Researcher: The target is ribosome maturation factor RimM from Betaproteobacteria: MSAENNSTTQLVPMGKVGRPYGLTGAVHLYPYSQDAQTLLKSKTLLIGAVTFDVTRSRRHGDSIVAQLVGVDSPEAAAKLTNKEVLVDRALFAALPDGEYYWLDLIGLTCTNGDRVFGEISEIFESGAHPILRVKQASGVDELIPFVDAIVRSVSLAERRVDVDWEGLE

The starting binder is a nanobody: EVKLVESGGGLVQPGGSLRLSCAASGSISRIYIMGWYRQTPGKQRDLVADIFGNGYPLYGDSVKGRFTISRDNTKNTVYLQMNSLKPEDTAVYYCYGLFRSGDNYWGQGTQVTVSS

Predicted starting complex, target first:
């Protein structure tokens, strides 16, 4: 008997709704991640347990201004203020080859050839560089620059990031 | 607490050289990444150079071939040798340090002015 549900919906918190923008019901969206491009390209948002289609969106300072189907007045927009914005991972826009969502890199195994550093637990910016935090069996995290000069390959299928990195101690 | 102290800034003519240094005090352990960033008024801080504990350096494009970063891990000190200086190198230069814990620190900045 096949009892397994093979479909898993992954809702990713992407930010919060700000105040209304303008007079036509647009809203500010404030992304949680520094990669606001994911939220900007999303065509469907879940806000307050309700799914909204996006008719248009654009960057506006530190926020995204989005027009949502069915939200046609500032009063309707205000009802969404401060609610969390979620996006179904399956609906994320495809990225060009060689580009990756940071959330897809979390949990991948980081290696230098046959040497295994461990799993990526976090990605953050240190000054001008994305840095992979890699949890090692020793309990001492490794920090690895996520830049072309260091990263040999990324395989989401193999769940692996291969780097030219010797470690720091 | 950790404190980063820059030195070596000043006024220099175009084509000249300066050497910046930055020492970490109060640190018990080696800082994982040390580096230099610079800022002109009204702009964000830009990478000049980073150097990792293993000696691996990263440079901003505008300074490659002219600047050299180095570090002394026994002193938790980073150095920036700046050669062939240009007026566009004029900025406040900030020392930066990152511990393996993810804690990071900035210095107070030192002014570099390249002018005739």
């Amino acid at each position: 008997m096949s009892a397994e549900n093979n479909s898993t919906t992954q809702l990713v918190p992407m930010g919060k709704v700000g105040r209304p923008y303008g007079l036509t019901g647009a809203v500010h969206l404030y992304p949680y991640s520094q990669d606001a491009q994911t939220l900007l390209k999303s065509k469907t948002l879940l806000i307050g347990a309700v799914t909204f289609d996006v008719t248009r969106s654009r960057r506006h300072g530190d926020s995204i201004v989005a027009q949502l189907v069915g939200v046609d007045s500032p009063e309707a927009a205000a009802k969404l203020t401060n609610k969390e914005v979620l996006v179904d991972r399956a609906l994320f826009a495809a990225l060009p080859d060689g580009e990756y969502y940071w959330l897809d890199l979390i949990g991948l195994t980081c290696t230098n050839g046959d040497r295994v550093f461990g799993e990526i637990s976090e990605i953050f910016e240190s000054g001008a560089h994305p840095i992979l935090r890699v949890k090692q069996a020793s309990g001492v995290d490794e920090l690895i620059p996520f830049v072309d000069a260091i990263v040999r390959s990324v395989s989401l299928a193999e769940r692996r990031v291969d780097v030219d990195w010797e470690g720091l101690e | 607490e950790v404190k980063l102290v820059e030195s070596g800034g000043g006024l220099v003519q175009p084509g000249g050289s300066l050497r910046l240094s930055c020492a970490a005090s109060g640190s018990i352990s080696r800082i994982y990444i040390m580096g230099w960033y610079r800022q002109t008024p009204g702009k964000q801080r830009d990478l000049v150079a980073d150097i990792f504990g293993n000696g691996y350096p990263l440079y901003g494009d505008s300074v490659k071939g002219r600047f050299t970063i180095s570090r002394d891990n026994t002193k938790n000190t980073v150095y920036l040798q700046m050669n062939s200086l240009k007026p566009e190198d004029t900025a406040v230069y900030y020392c930066y340090g990152l511990f393996r814990s993810g804690d990071n620190y900035w210095g107070q900045g030192t002014q570099v002015t390249v002018s005739s």

Where does it sit?

Modeller: On strands and loops in the target's C-terminal part. Every structure and binding outcome here is computed, not measured. Numbering runs sequentially along each chain, without an antibody scheme, so residues above 116 always belong to the target.

The binder's CDR2 lies against the target's His129 and a hydrophobic patch of Pro145, Ile150, Trp165 and Leu168. CDR1 meets Glu142, Leu143 and Leu168, while framework residues touch Gly127 and Ala128. CDR3 hydrogen-bonds to Ser126 and Arg133 and forms a salt bridge with Glu169.

Researcher: The first step is L58I, in CDR2. What happens?

Modeller: It is predicted to be tolerated, with little change, so the starting design remains the running best. Isoleucine rests on the target's His129 as leucine does, suggesting that either shape serves. Elsewhere, the binder's Arg100 loses its salt bridge and Ser101 its backbone hydrogen bond, at no evident net cost.

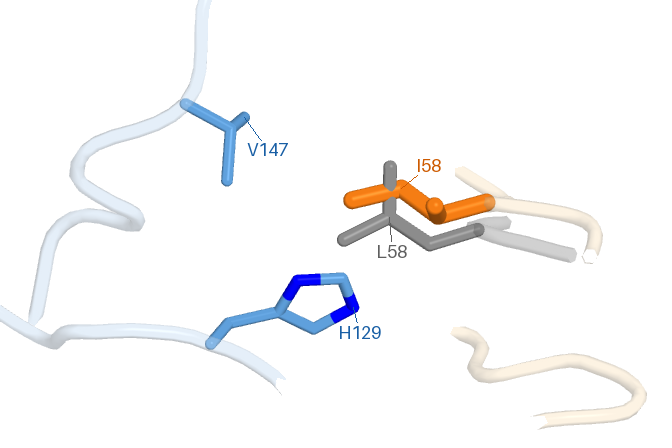
L58I beside the target's His129 and Val147, with the old side chain gray, the new one orange and target residues blue. Here and below, any dashes link polar atoms that lie close in one sampled model; the text follows the consensus of the predictions, so the two can differ.

Researcher: What about Y32V, in CDR1?

Modeller: This is predicted to stabilize the complex and becomes the running best. Tyrosine hydrogen-bonds to the target's Glu142 and the Leu143 backbone, and touches Leu143 and Leu168. Valine gives up those bonds and nestles against Leu143, Pro145 and Trp165. The binder shifts, bringing its Arg30 to Gly167 and its Ile33 to Pro145, though CDR2 loses some packing. A compact nonpolar group probably fits this patch better than a long phenol.

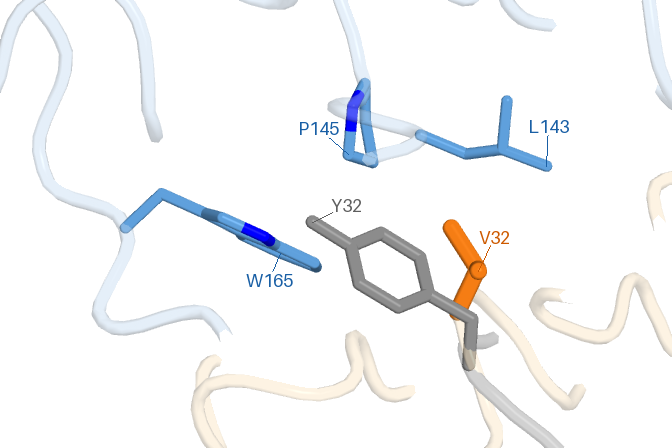
Y32V with the target's Leu143, Pro145 and Trp165, the old binder laid onto the new pose.

Researcher: And N104Q, in CDR3?

Modeller: Predicted binding is about the same, so the replacement is not kept. Asparagine only grazes the target's Ser126, whereas glutamine, one carbon longer, lies against it and forms a hydrogen bond. That bond may gain little over bonding to water, and the binder's Arg30 also loses its packing on Gly167.

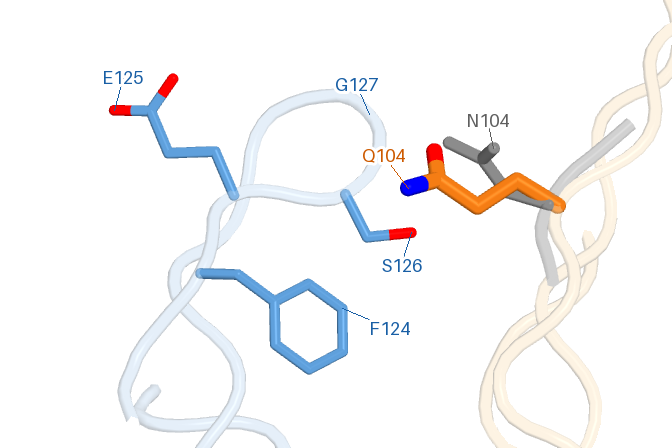
N104Q near the target's Phe124, Glu125, Ser126 and Gly127.

Researcher: How does D50G+F52M+N54Y fare in CDR2?

Modeller: It is predicted to destabilize the complex severely and is dropped. In the running best, the binder's Asp50 hydrogen-bonds to His129, Phe52 covers His129, Pro145, Val147 and Ile150, and Asn54 touches Trp165 and bonds to the Asp164 backbone. The variant has no reliable placement, so its contacts cannot be read, and no single replacement can be blamed.

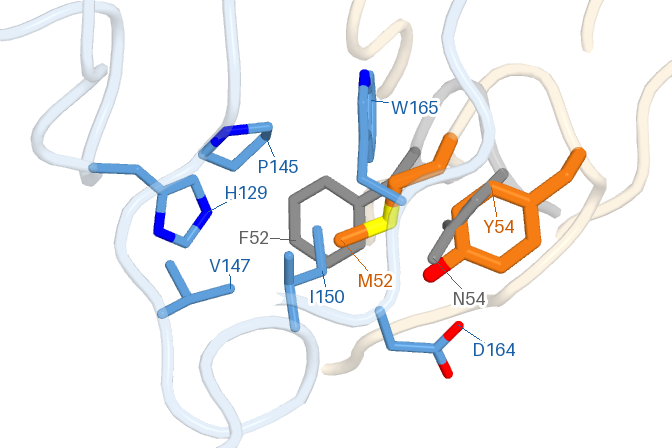
F52M+N54Y laid onto the earlier pose, with the target's His129, Pro145, Val147, Ile150, Asp164 and Trp165.

Researcher: What does L98F do in CDR3?

Modeller: It is expected to neither help nor hurt, and leucine stays. Leucine contacts the target's Ser126 and Ile131; the larger ring also reaches Phe124 and Leu143. Meanwhile, the binder's Arg30 loses its hydrogen bond to the Gly167 backbone. There seems to be room for a bigger hydrophobic group, without a net reward for filling it.

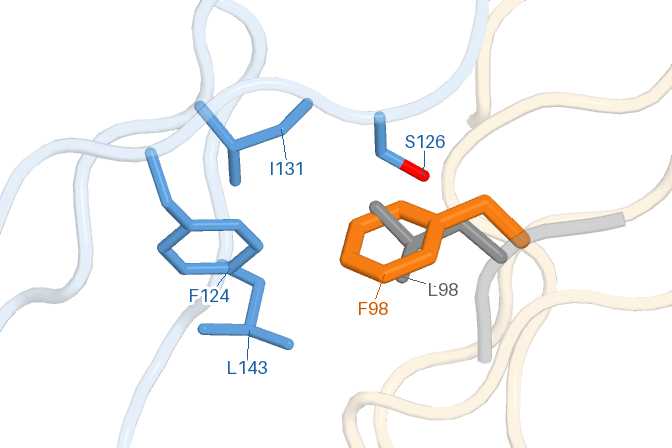
L98F among the target's Phe124, Ser126, Ile131 and Leu143.

Researcher: Suppose we take F52Y, in CDR2.

Modeller: That is predicted to weaken binding, so the running best stands. Both rings cover the target's His129, Pro145, Val147 and Ile150, and tyrosine adds a hydrogen bond to His129. These contacts do not explain the loss. Possibly, in this pose, stripping water from the hydroxyl costs more than the bond repays.

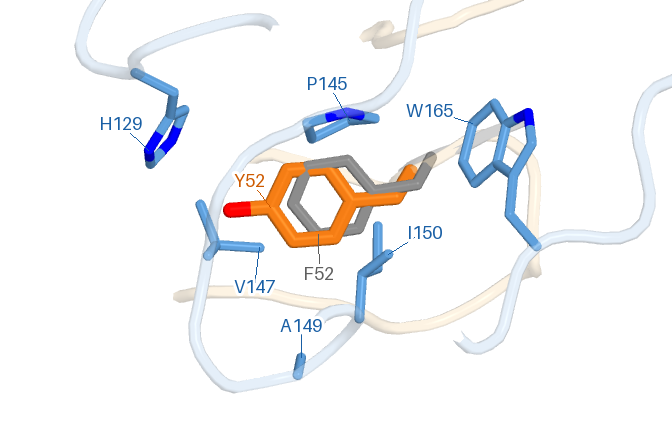
F52Y with the target's His129, Pro145, Val147, Ala149, Ile150 and Trp165.

Researcher: And Y56F, in the same loop?

Modeller: The prediction is essentially unchanged, and the replacement is set aside. The ring stays on the target's Ala149, but without its hydroxyl it cannot hydrogen-bond to Asp164. The binder's Arg30 also stops packing on Gly167. The hydroxyl appears dispensable here.

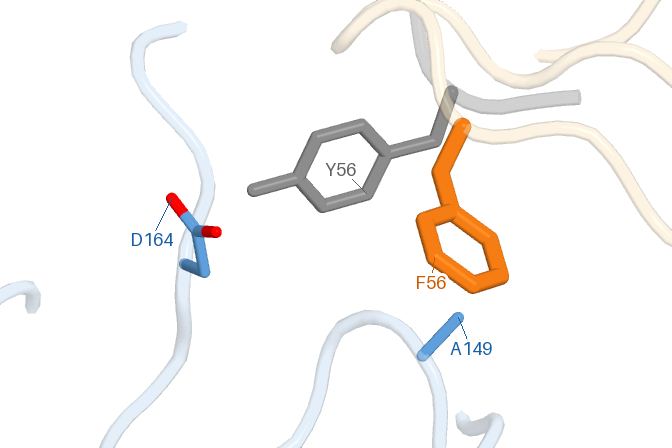
Y56F beside the target's Ala149 and Asp164.

Researcher: What comes of D50Q, at the start of CDR2?

Modeller: It is expected to hurt, so aspartate stays. Glutamine preserves the hydrogen bond to the target's His129 and also presses against that residue, while the binder's Arg30 loses its packing on Gly167. The longer side chain may crowd the histidine, although the contacts alone do not establish this.

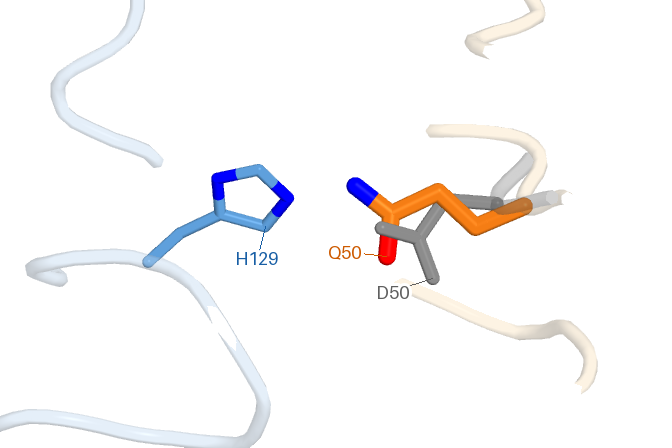
D50Q next to the target's His129.

Researcher: How about N54Y+Y56R+Y96Q, across CDR2 and CDR3?

Modeller: The set is predicted to be tolerated but no better, and is not carried forward. Tyr54 trades asparagine's contacts with the target's Asp164 and Trp165 for packing on Glu166 and a hydrogen bond to the Gly167 backbone. Arg56 stays on Ala149, bonds to its backbone and forms a salt bridge with Asp164. Gln96 bonds to Ser126, where tyrosine lies on Gly127. The binder's Asn104 gains a bond to Ser126, but Arg30 lets go of Gly167. Gains and losses may cancel.

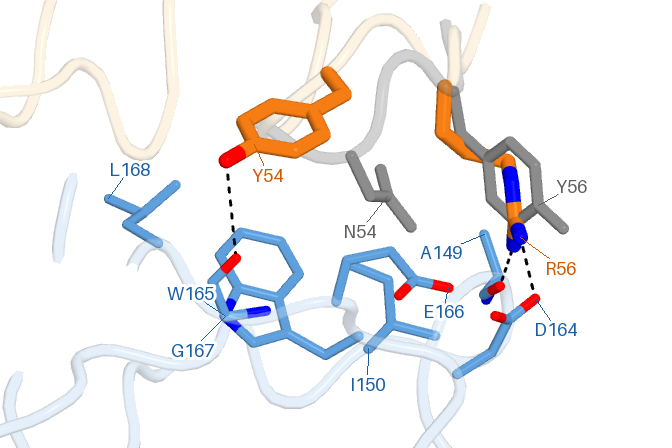
N54Y+Y56R with the target's Ala149, Ile150 and the stretch from Asp164 to Leu168.

Researcher: What is the outcome of G53L, in CDR2?

Modeller: It is predicted to strengthen binding, making it the running best, together with Y32V. Glycine hardly reaches the target's Trp165, whereas leucine packs against Glu169, whose side chain has a nonpolar stem despite its charged tip. The pose shifts: the binder's Val32 exchanges Pro145 for Leu168, Ile33 meets Ile131, Tyr37 bonds to the Ser126 backbone, and Arg30 leaves Gly167. The benefit may come from this reseating as well as from leucine's own contact.

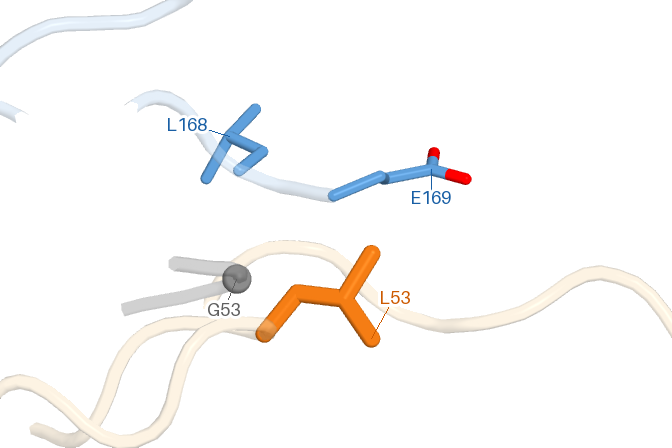
G53L with the target's Leu168 and Glu169, the old binder laid onto the new pose.

Researcher: What about I33L, in CDR1?

Modeller: It is predicted to be highly damaging and is discarded. Isoleucine rests on the target's Ile131, while leucine only skims His129, Ile131 and Pro145. The binder's Phe52 loses Ile131 and Leu168, and Tyr37 loses its bond to Ser126, despite some new packing elsewhere. The two side chains are the same size, so their branching seems to matter.

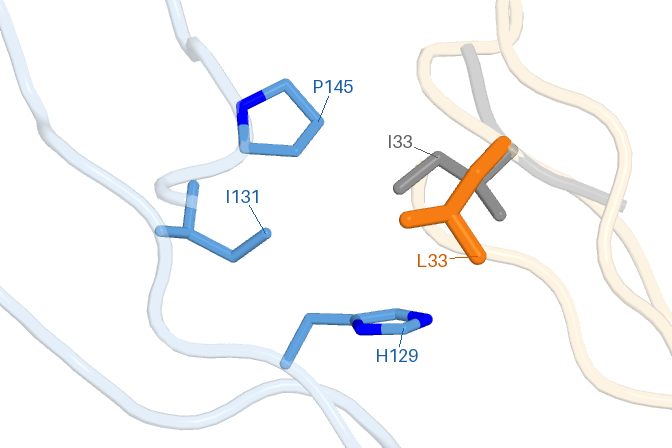
I33L with the target's His129, Ile131 and Pro145, the old binder laid onto the new pose.

Researcher: And I33V?

Modeller: Predicted binding weakens sharply, so Ile33 stays. Valine branches like isoleucine but is a carbon smaller; it loses the target's Ile131 and scarcely meets Pro145. The pose moves, with the binder's Phe52 leaving Ile131 and Trp165 and Tyr37 again losing Ser126. Together, these two steps suggest that both isoleucine's length and its shape help support the neighbouring side chains.

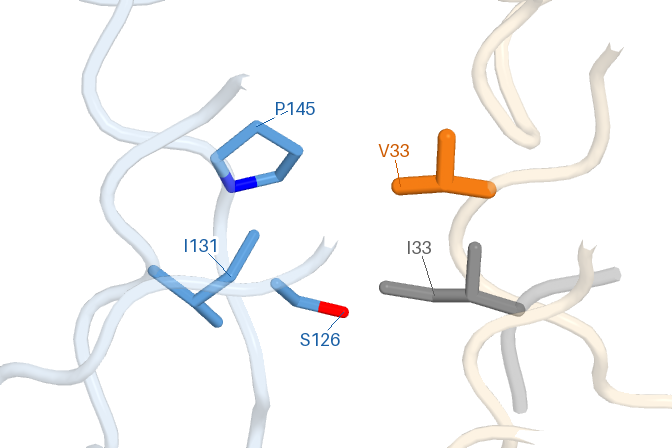
I33V near the target's Ser126, Ile131 and Pro145.

Researcher: What does D50G do by itself?

Modeller: It is predicted to be tolerated, with no real change, and is not adopted. Glycine makes no lasting contact, so the hydrogen bond to the target's His129 disappears. The binder's Tyr37 switches its backbone partners from Ser126 and Ala128 to Gly127, Tyr56 gains Pro145, and Ile33 loses Ile131. In this design the aspartate's bond seems optional, and the Ile33–Ile131 contact alone cannot explain the preference for isoleucine.

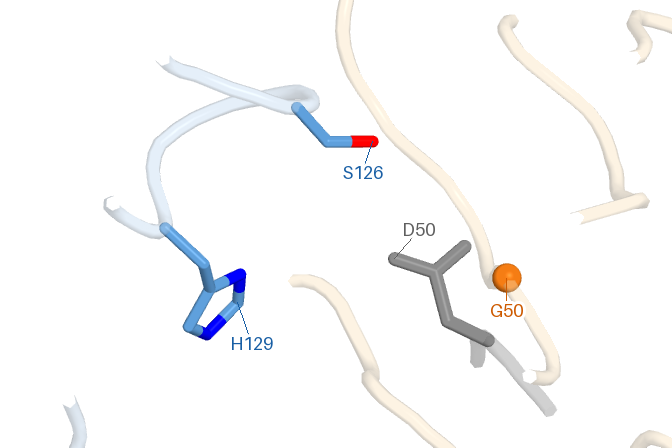
D50G beside the target's Ser126 and His129.

Researcher: How does D50S+F52M+Y56H turn out in CDR2?

Modeller: The combination is predicted to destabilize the complex, leaving the running best in place. Ser50 retains the hydrogen bond to the target's His129, but the pose shifts. Phe52 covers Ile131, Pro145, Trp165 and Leu168, whereas methionine meets Pro145, Val147 and Ile150. Position 56 moves from Ile150 and Trp165 to Ala149. Losing both large rings from Trp165 is a plausible cause, though the replacements cannot be separated.

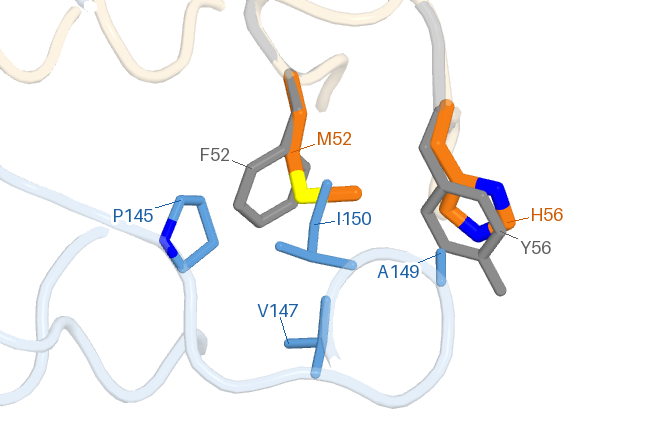
F52M+Y56H with the target's Pro145, Val147, Ala149 and Ile150, the old binder laid onto the new pose.

Researcher: And R100S, in CDR3?

Modeller: This is expected to hurt, and arginine is retained. Arg100 lies along the target's Val140, bonds to the Asp141 backbone, forms a salt bridge with Glu169, and uses its own backbone to bond to Arg133. Serine loses all of these and touches only Leu168 as the binder shifts. Arginine's reach and positive charge probably suit this acidic edge.

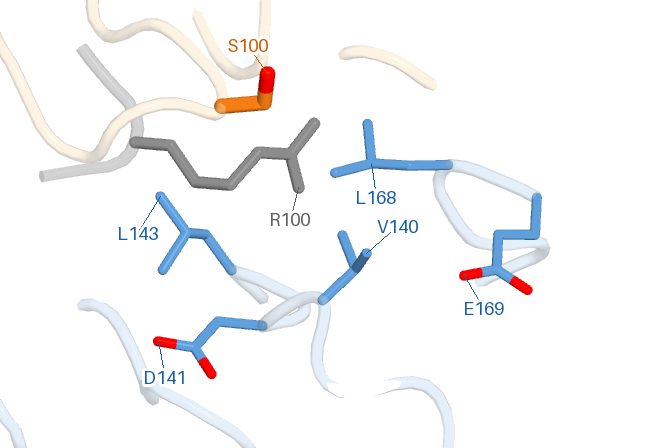
R100S with the target's Val140, Asp141, Leu143, Leu168 and Glu169.

Researcher: What happens with F52Y+Y56F+N104Q?

Modeller: Together they are predicted to be advantageous, and all three join the running best. Tyr52 keeps the target's Pro145, Trp165 and Leu168, and exchanges Ile131 for His129, to which it hydrogen-bonds. Phe56 adds Pro145 to Ile150 and Trp165. Gln104 just brushes Glu125 and Ser126, where asparagine has no stable contact. Elsewhere, the binder's Ile33 loses Ile131 and Leu98 gains Ser126.

Singly, before G53L, F52Y was predicted to hurt and the others to be neutral. The changed pose or the combination may account for the difference, so none earns individual credit.

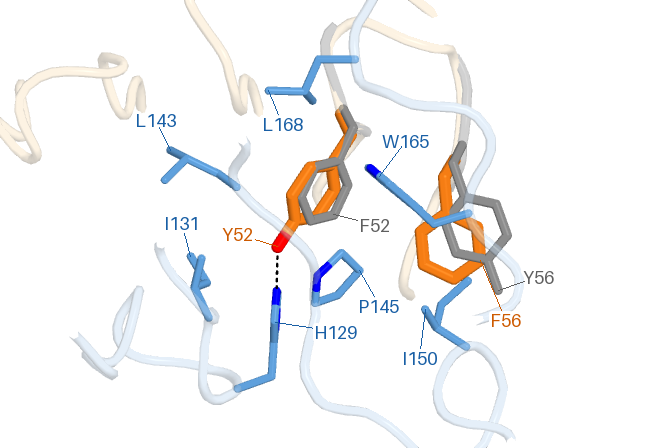
F52Y+Y56F with the target's His129, Ile131, Leu143, Pro145, Ile150, Trp165 and Leu168.

Researcher: What about L53G, returning to glycine?

Modeller: That is predicted to weaken binding greatly, so leucine stays. Leu53 covers the target's Leu168 and Glu169, while glycine makes only faint contact with Trp165. The binder's Tyr52 also loses Trp165 and Leu168, and Leu47 leaves Ala128. CDR1 gains some packing, apparently too little to compensate. This supports the inference that Leu53 helps seat CDR2 on the hydrophobic patch.

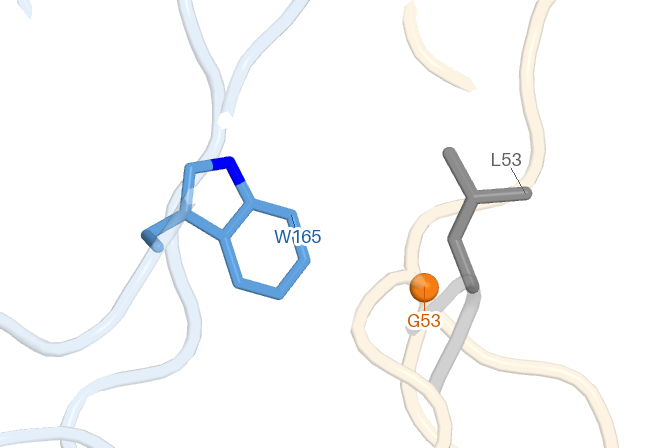
L53G with the target's Trp165, the old binder laid onto the new pose.

Researcher: Which design is best overall?

Modeller: The one carrying Y32V+F52Y+G53L+Y56F+N104Q, which is predicted to bind far better than the start, with a confidently modelled interface: EVKLVESGGGLVQPGGSLRLSCAASGSISRIVIMGWYRQTPGKQRDLVADIYLNGFPLYGDSVKGRFTISRDNTKNTVYLQMNSLKPEDTAVYYCYGLFRSGDQYWGQGTQVTVSS

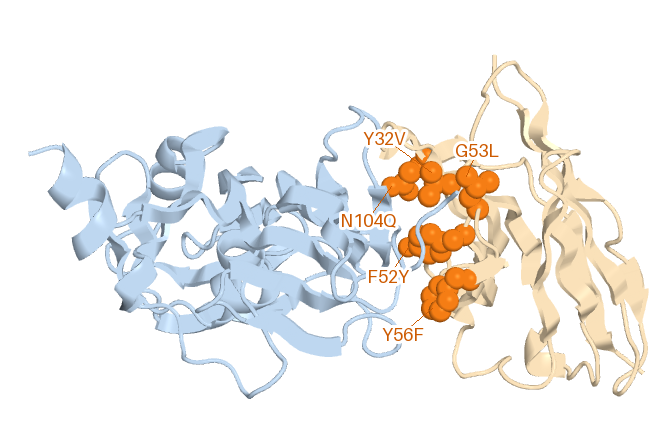
The whole final complex, target pale blue and binder pale orange, with side chains that differ from the start as orange spheres.

Researcher: So what does this target want from a binder?

Modeller: The predictions favor close nonpolar coverage of its Leu143, Pro145, Ile150, Trp165 and Leu168. On the binder, that means a compact valine at 32, leucine at 53 and aromatic rings at 52 and 56, with Tyr52 and Phe56 favored as part of a combination in the Leu53 design. They also favor isoleucine at 33 and a long, positive arginine at 100, reaching the target's Asp141 and Glu169. Binder positions 58, 98 and 104 accept the conservative replacements tried.

They argue against leucine or valine at 33, glycine at 53, serine at 100, glutamine at 50, and the CDR2 combinations containing Met52. Extra hydrogen bonds alone bring no dependable predicted gain; what seems to matter more is how the side chains seat the binder on the hydrophobic patch.